# Substitutions in a nanobody directed at the molybdopterin synthase sulfur carrier subunit

The site on the bacterial molybdopterin synthase sulfur carrier subunit posed a problem of mixed chemistry. Its helices and loops offered small nonpolar groups from alanine, valine and proline, interspersed with charged glutamates and arginines. A binder had to cover the nonpolar surface without leaving the neighboring charges buried and unpaired.

Target sequence: MKVQLRYFASIREALGTGSEALDTQARTLAELRAELVARGGAYAEALAPGNSVRVALNQTMSDETAVLSEGAEVGFFPPVTGG

Starting nanobody sequence: QVQLQESGGGLVQPGGSLRLSCAASGFTGIDLIMSWVRQAPGEGREWVSSIVEISGTTYYADSVKGRFTIARDNVKNTLYLLMDSLKSDDTAVYYCAKLDLDPPRATLTMYWGQGTQVTVSS

In silico complex, binder last:
């Protein structure tokens, strides 16, 4: 399954990129986020479950149980800190 | 209840080899990834290697590629790190980490072992 990943704000800065196309066997947001964490380094540091990362699926804020579909767009956002 | 138990660390000469083991027990969630992370004296933690449960895909830090191999025995629920061509820079405490999805509607949780010491002396 192919998905389009978007990384925003401090996550983009930590990873050095704002987007990525990924061919994945993940079926849910949980499995997808885990696959990214498995890369280690900046990915693990930015996306590990101890961080209050917000995730959007096809522009809708979603939880870890959301099911992926072919061509899905998944966005990763840091926690909102206000202004 | 849940436990990650590392073993296999020790003192070894440069160029030597070790095999680390991490036995996982008591986990009832869905396994997502297992990882090795190391911490040298006075340093922050450094990710070493990971394996993705669903695909078997492995990842390695550039500093260990070609020298270290991660493997998992799903029957024994045990993670391994085979370390070859060891260098003094590999001296560290090596931790096993496990990322689980806890029961339905549960969140992602990262579990850590106690660590095993690896010392490569010149």
């Amino acid at each position: 399954m192919k998905v389009q990943l978007r990384y925003f704000a401090s996550i983009r800065e930590a990873l050095g990129t704002g987007s990525e196309a990924l061919d994945t066997q993940a079926r849910t947001l949980a499995e997808l986020r885990a696959e990214l964490v498995a890369r280690g380094g900046a990915y693990a540091e930015a996306l590990a479950p101890g961080n209050s990362v917000r995730v959007a699926l096809n522009q809708t804020m979603s939880d870890e149980t959301a099911v992926l579909s072919e061509g899905a767009e998944v966005g990763f956002f840091p926690p909102v800190t206000g202004g | 209840q849940v436990q990650l138990q590392e073993s296999g660390g020790g003192l070894v000469q440069p160029g030597g080899s070790l095999r680390l083991s991490c036995a996982a027990s008591g986990f009832t969630g869905i396994d997502l990834i297992m990882s090795w992370v190391r911490q040298a004296p006075g340093e922050g933690r450094e990710w070493v290697s990971s394996i993705v449960e669903i695909s078997g895909t492995t990842y390695y830090a550039d500093s260990v590629k070609g020298r270290f191999t991660i493997a998992r025995d799903n029957v024994k629920n045990t993670l391994y790190l085979l370390m070859d061509s060891l260098k003094s820079d590999d001296t560290a405490v090596y931790y096993c980490a496990k990322l689980d999805l806890d029961p339905p509607r549960a969140t992602l949780t990262m579990y850590w072992g106690q660590g095993t010491q690896v010392t490569v002396s010149s």

All structures were modeled, and every effect on binding is a prediction drawn from them rather than a measurement. Residues are numbered sequentially along each chain, not by an antibody scheme, and belong to the nanobody unless labeled as target. Each variant was built on and compared with the reference, the best design up to that point.

(1) The variant Ser55Asp, Tyr59Phe, Leu101Ile and Leu108Ile gave a large loss in predicted affinity. In the reference, Tyr59 lay against target Ala38 and Arg39, Leu101 against target Ala30, and Leu108 across target Ala30, Arg33, Pro49 and Glu64. The variant could not be placed reliably. Branching closer to the backbone may have disturbed the two CDR3 positions, but no single substitution could be blamed.

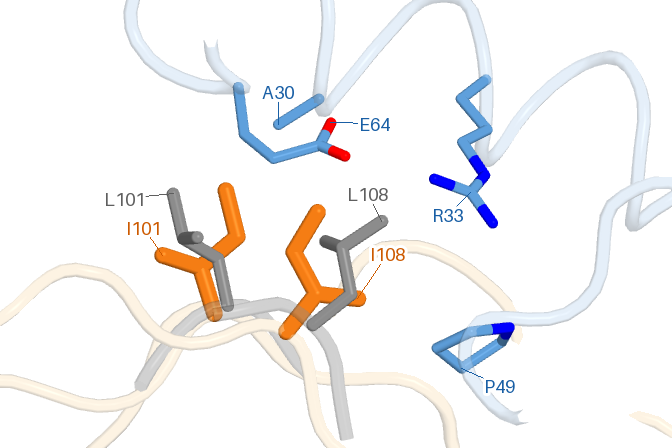
Leu108Ile and Leu101Ile are overlaid on the earlier pose, with old side chains in gray, new ones in orange, and target Ala30, Arg33, Pro49 and Glu64 in blue. Dashes in these pictures mark polar contacts in a single prediction; some don't hold up in repeat predictions, and the text doesn't count them.

(2) The Ile33Met, Ser50Val, Ser55Thr and Met110Phe variant was predicted to bind far less strongly than the reference. Ile33 had covered target Ala34, Val37 and Ala38, Met110 had met target Pro49, and Ser50 had hydrogen-bonded to the backbone of target Ala38. Valine has no hydroxyl for that bond, a plausible cost, although no dependable complex emerged to confirm it.

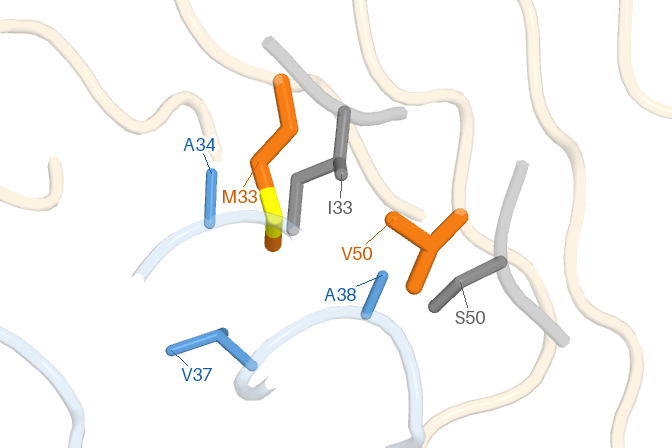
Ile33Met and Ser50Val are shown with target Ala34, Val37 and Ala38.

(3) The reading on Asp31Ser, Ile33Gly, Leu101Phe and Arg105Glu was a probable loss in modeled affinity. Neither Asp31 nor Arg105 had made a persistent contact. Glycine removed the side chain facing target Ala34, Val37 and Ala38, while phenylalanine enlarged the one facing target Ala30. The binding geometry was uncertain, leaving the cause open.

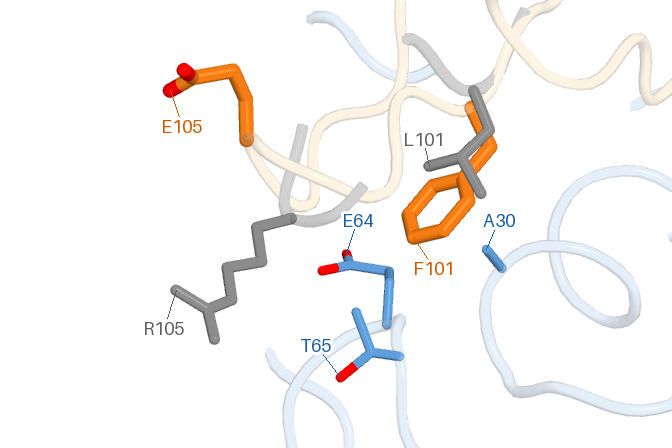
Leu101Phe and Arg105Glu are shown with target Ala30, Glu64 and Thr65.

(4) Ile54Tyr, Leu99Trp and Met110Ile led to a loss in predicted affinity. Ile54 had only grazed the target, whereas Leu99 had rested on target Ala34 and shared target Pro49 with Met110. Tryptophan may have been too bulky there, but the variant had no reliable pose to inspect.

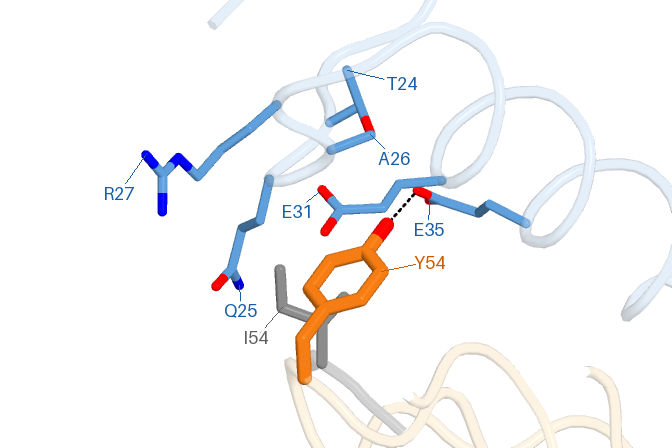
Ile54Tyr is shown with target Gln25, Arg27, Glu31 and Glu35.

(5) When binding was computed for Ser55Gly and Thr109Val, the variant bound about as strongly as the reference. Before and after, position 55 only brushed target Gln25 and position 109 target Pro49, consistent with peripheral roles. The starting design remained the reference.

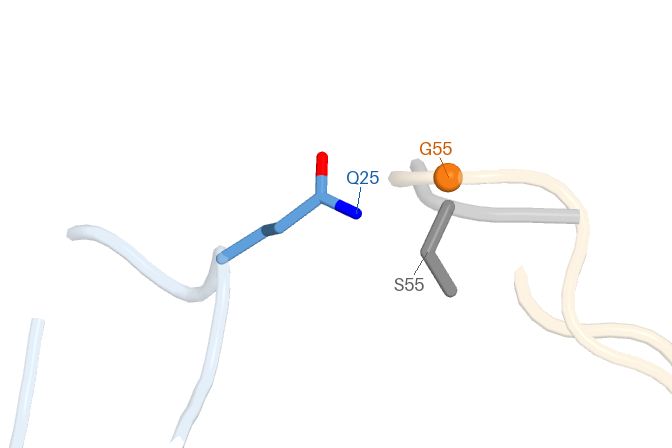
Ser55Gly is shown with target Gln25.

(6) For Ile33Ser, Val52Ile and Pro103Tyr, the prediction was a large gain in affinity. Ser33 gave up the isoleucine's packing and kept only a light touch on target Ala34. The longer Ile52 turned marginal contacts with target Glu35 and Ala38 into close packing, and Tyr103 just reached target Thr65. Trp47 also gained target Ala44, and Leu99 gained target Val37. A smaller residue at 33 may have let its neighbors settle against the helix, although the effects were not separated. This variant became the reference.

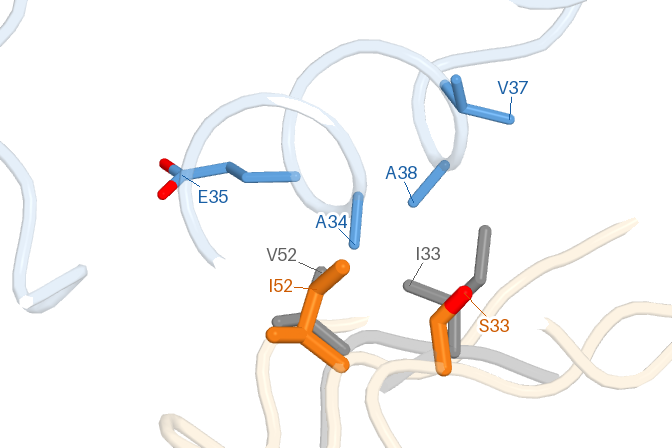
Ile33Ser and Val52Ile are shown with target Ala34, Glu35, Val37 and Ala38.

(7) Leu32Trp, Ile54His, Leu99Met and Leu101Gln produced a large loss in predicted affinity. Leu32 had covered target Ala30, Glu31 and Ala34, Ile54 target Arg27, Leu99 target Ala34, Val37 and Pro49, and Leu101 target Ala30. No credible pose remained. Larger, more flexible or more polar replacements probably suited these aliphatic contacts poorly.

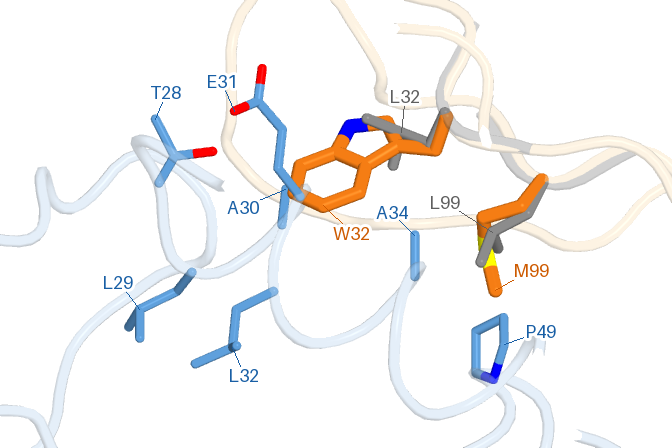
Leu99Met and Leu32Trp are overlaid on the earlier pose with target Ala30, Glu31, Ala34 and Pro49.

(8) The Ala106Gly and Thr107Arg variant was expected to bind much less strongly than the reference. Position 106 still skimmed target Glu64 and Thr65, position 107 still had no lasting contact, and Tyr103 gained packing against target Thr65. These contacts did not explain the loss.

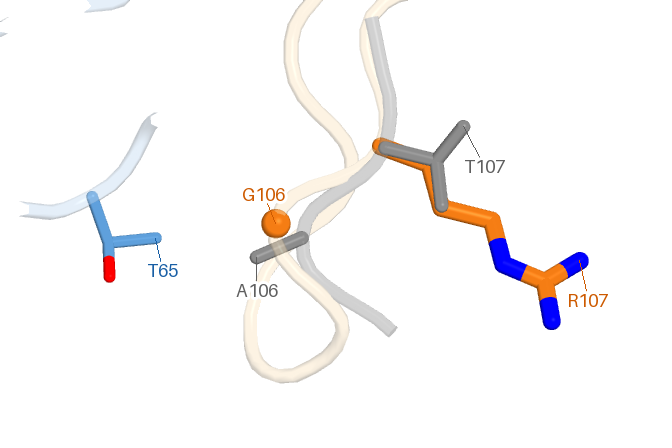
Ala106Gly and Thr107Arg are shown with target Thr65.

(9) The reading on Ile30Tyr, Leu99Ile, Leu108Ser and Thr109Arg was a probable gain in modeled affinity. Whereas Ile30 had made no stable contact, Tyr30 hydrogen-bonded to target Arg27 and Glu31. Ile99 kept target Val37 and Pro49 but released target Ala34, and Arg109 stayed peripheral. Ser108 gave up target Ala30 and Arg33, kept target Pro49, and bonded to target Glu64 through both side chain and backbone. Nearby, Ala106 gained packing on target Asp63 and a backbone-to-backbone hydrogen bond with target Glu64. New polar partners for the charged residues plausibly contributed, and all four substitutions were carried forward.

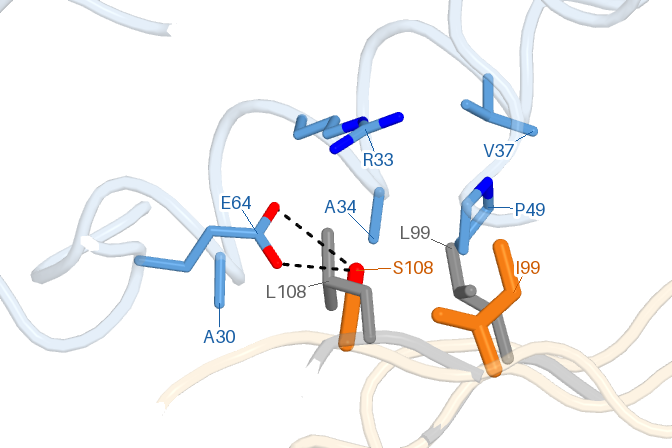
Leu108Ser and Leu99Ile are shown with target Ala30, Arg33, Ala34, Val37, Pro49 and Glu64.

(10) Tyr30Met, Leu32Ile, Ile54Thr and Leu101Ile gave a loss in predicted affinity. Met30 lost both of the tyrosine's hydrogen bonds, and Ile32 lost target Ala34. Ser50 no longer bonded to target Ala38, and Ile52 shifted from target Glu35 and Ala38 to target Ala34. New hydrogen bonds from Thr54 to target Glu31 and from Tyr59 to target Glu35 apparently did not compensate.

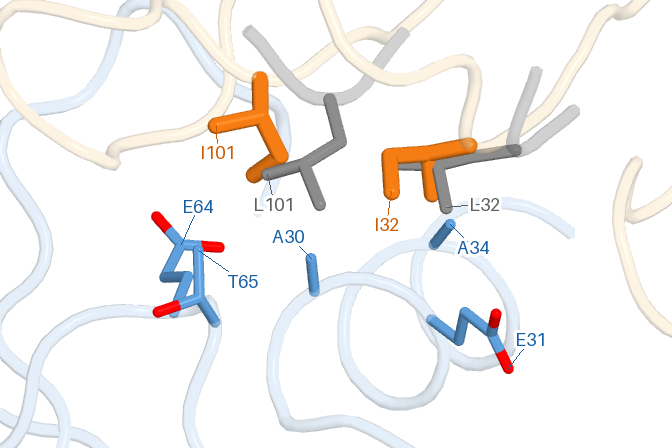
Leu32Ile and Leu101Ile are shown with target Ala30, Glu31, Ala34, Glu64 and Thr65.

(11) The Glu53Thr, Ile54Leu, Tyr103Pro and Ala106Gly variant was computed to bind about as strongly as the reference. Position 53 stayed out of contact, and Leu54 preserved the packing against target Arg27. Contact with target Thr65 weakened at 103, and packing on target Asp63 was lost at 106, but Gly106 kept the backbone bond to target Glu64. Those two side-chain contacts thus appeared dispensable. The variant was not adopted.

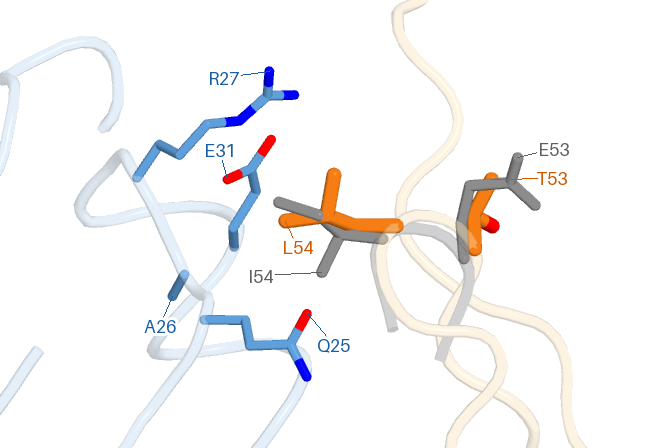
Ile54Leu and Glu53Thr are shown with target Gln25, Ala26, Arg27 and Glu31.

(12) For Ala106Gly and Thr107Arg, now made on variant 9, the prediction was a gain in affinity. Gly106 retained the backbone bond to target Glu64 but lost target Asp63, and Arg107 only grazed target Glu64, to which threonine had hydrogen-bonded. The contacts did not account for the gain, though arginine may have been attracted to this acidic loop at longer range. The contrast with variant 8 indicated that the pair's effect depended on the surrounding sequence. Both substitutions entered the reference.

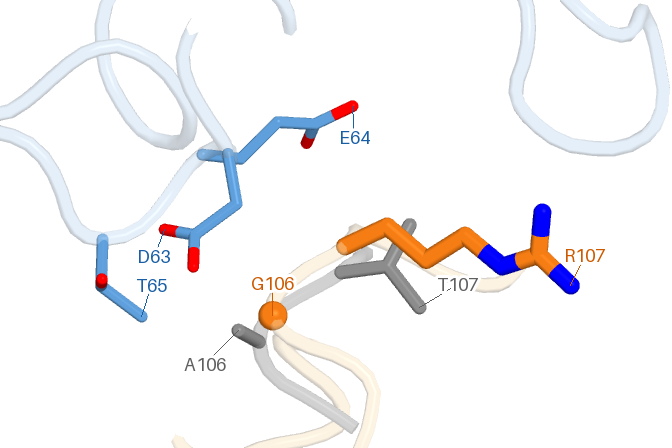
Ala106Gly and Thr107Arg are shown with target Asp63, Glu64 and Thr65.

(13) Ile99Leu, Gly106Ala and Arg107Thr led to a large loss in predicted affinity. Leu99 contacted target Ala34 in place of target Val37, Ala106 regained target Asp63, and Tyr30 lost its bond to target Arg27. The sequence differed from variant 9 only at position 99, and the loss exceeded the preceding gain, suggesting that isoleucine fitted better in this setting.

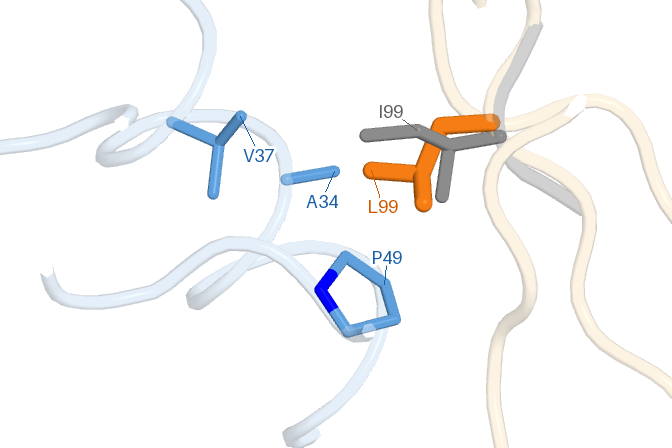
Ile99Leu is shown with target Ala34, Val37 and Pro49.

(14) When binding was modeled for Tyr30Glu and Ser108Met, the variant bound less strongly than the reference. Glu30 formed a salt bridge with target Arg27 but sat near the like charge of target Glu31. Met108 packed more widely, reaching target Ala30, Arg33 and Ala34, yet the bonds from the Ser108 hydroxyl and the Gly106 backbone to target Glu64 disappeared. Repulsion and lost hydrogen bonds may have outweighed the additions.

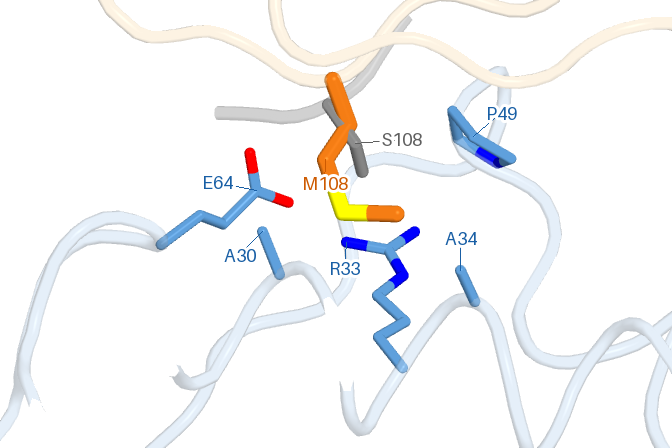
Ser108Met is shown with target Ala30, Arg33, Ala34, Pro49 and Glu64.

(15) The reading on Tyr30Arg, Ile99Phe and Arg107Tyr was a large loss in modeled affinity. Arg30 replaced the tyrosine's hydrogen bonds with a positive charge near target Arg27, probably a repulsive arrangement. Phe99 added contacts with target Arg33 and Ala34, and Tyr107 remained marginal at target Glu64. Broader packing again failed to rescue a variant with like charges close together.

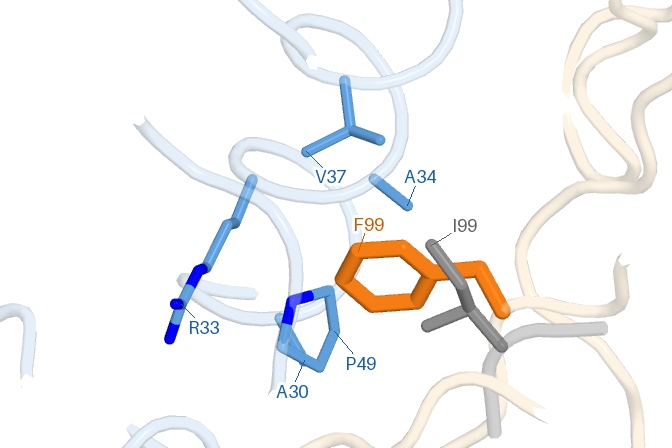
Ile99Phe is shown with target Arg33, Ala34, Val37 and Pro49.

(16) Tyr59Asn and Arg107His produced a large loss in predicted affinity. Tyr59 had lain against target Ala38 and Arg39, whereas Arg107 had only brushed target Glu64. The short, polar asparagine probably could not replace the ring, but no trustworthy complex was obtained and position 107 may also have mattered.

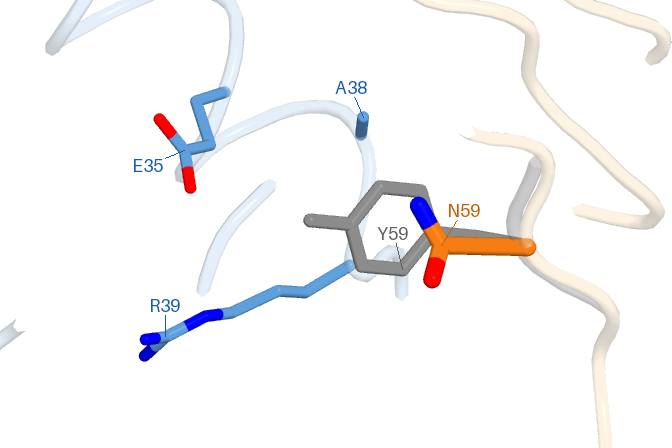
Tyr59Asn is overlaid on the earlier pose with target Glu35, Ala38 and Arg39.

(17) The Leu32Val, Tyr59Phe, Ile99Asn and Gly106Lys variant was predicted to bind far less strongly than the reference. It shortened the side chain facing target Ala30, Glu31 and Ala34, removed the Tyr59 hydroxyl, put an amide where isoleucine had met target Val37 and Pro49, and added bulk beside target Glu64. Any of these could have contributed, and the pose was unresolved.

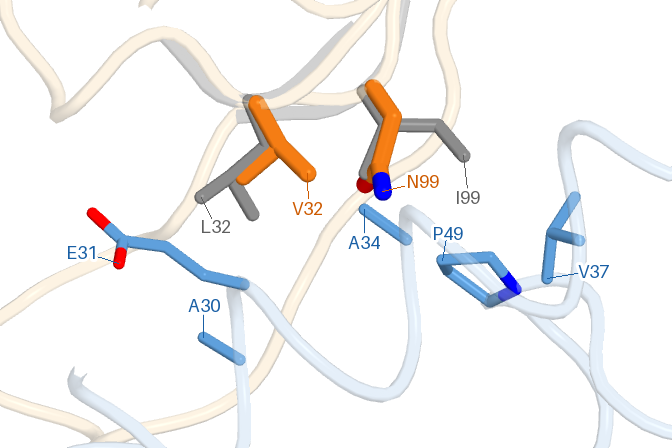
Leu32Val and Ile99Asn are shown with target Ala30, Glu31, Ala34, Val37 and Pro49.

Variant 12 was the best design overall, with a confidently modeled interface and far better predicted binding than the start. It carried Ile30Tyr, Ile33Ser, Val52Ile, Leu99Ile, Pro103Tyr, Ala106Gly, Thr107Arg, Leu108Ser and Thr109Arg.

Final sequence: QVQLQESGGGLVQPGGSLRLSCAASGFTGYDLSMSWVRQAPGEGREWVSSIIEISGTTYYADSVKGRFTIARDNVKNTLYLLMDSLKSDDTAVYYCAKIDLDYPRGRSRMYWGQGTQVTVSS

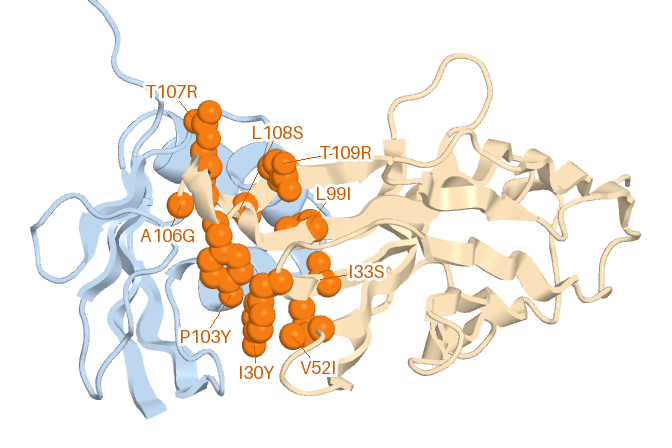
The final complex is shown with the target in pale blue, the nanobody in pale orange, and side chains that differ from the start as orange spheres.

The predictions favored medium-sized aliphatic side chains over the target's nonpolar surface: Leu32 and Leu101 at target Ala30, Ile52 at target Ala38, and Ile99 at target Val37 and Pro49, accompanied by a small serine at 33. Trp47, Ile54, Tyr59 and Met110 extended this packing. For polar contacts they favored neutral hydrogen-bonding groups, with Tyr30 bridging target Arg27 and Glu31, Ser50 meeting the backbone of target Ala38, and Ser108 and the backbone of residue 106 holding target Glu64.

The predictions disfavored variants with either charge at position 30, an aromatic or polar residue at 99, methionine in place of Ser108, or replacements for Leu32, Tyr59 or Leu101. Because substitutions were made in groups, these preferences remain inferences, and those at 106 and 107 reversed with the surrounding sequence.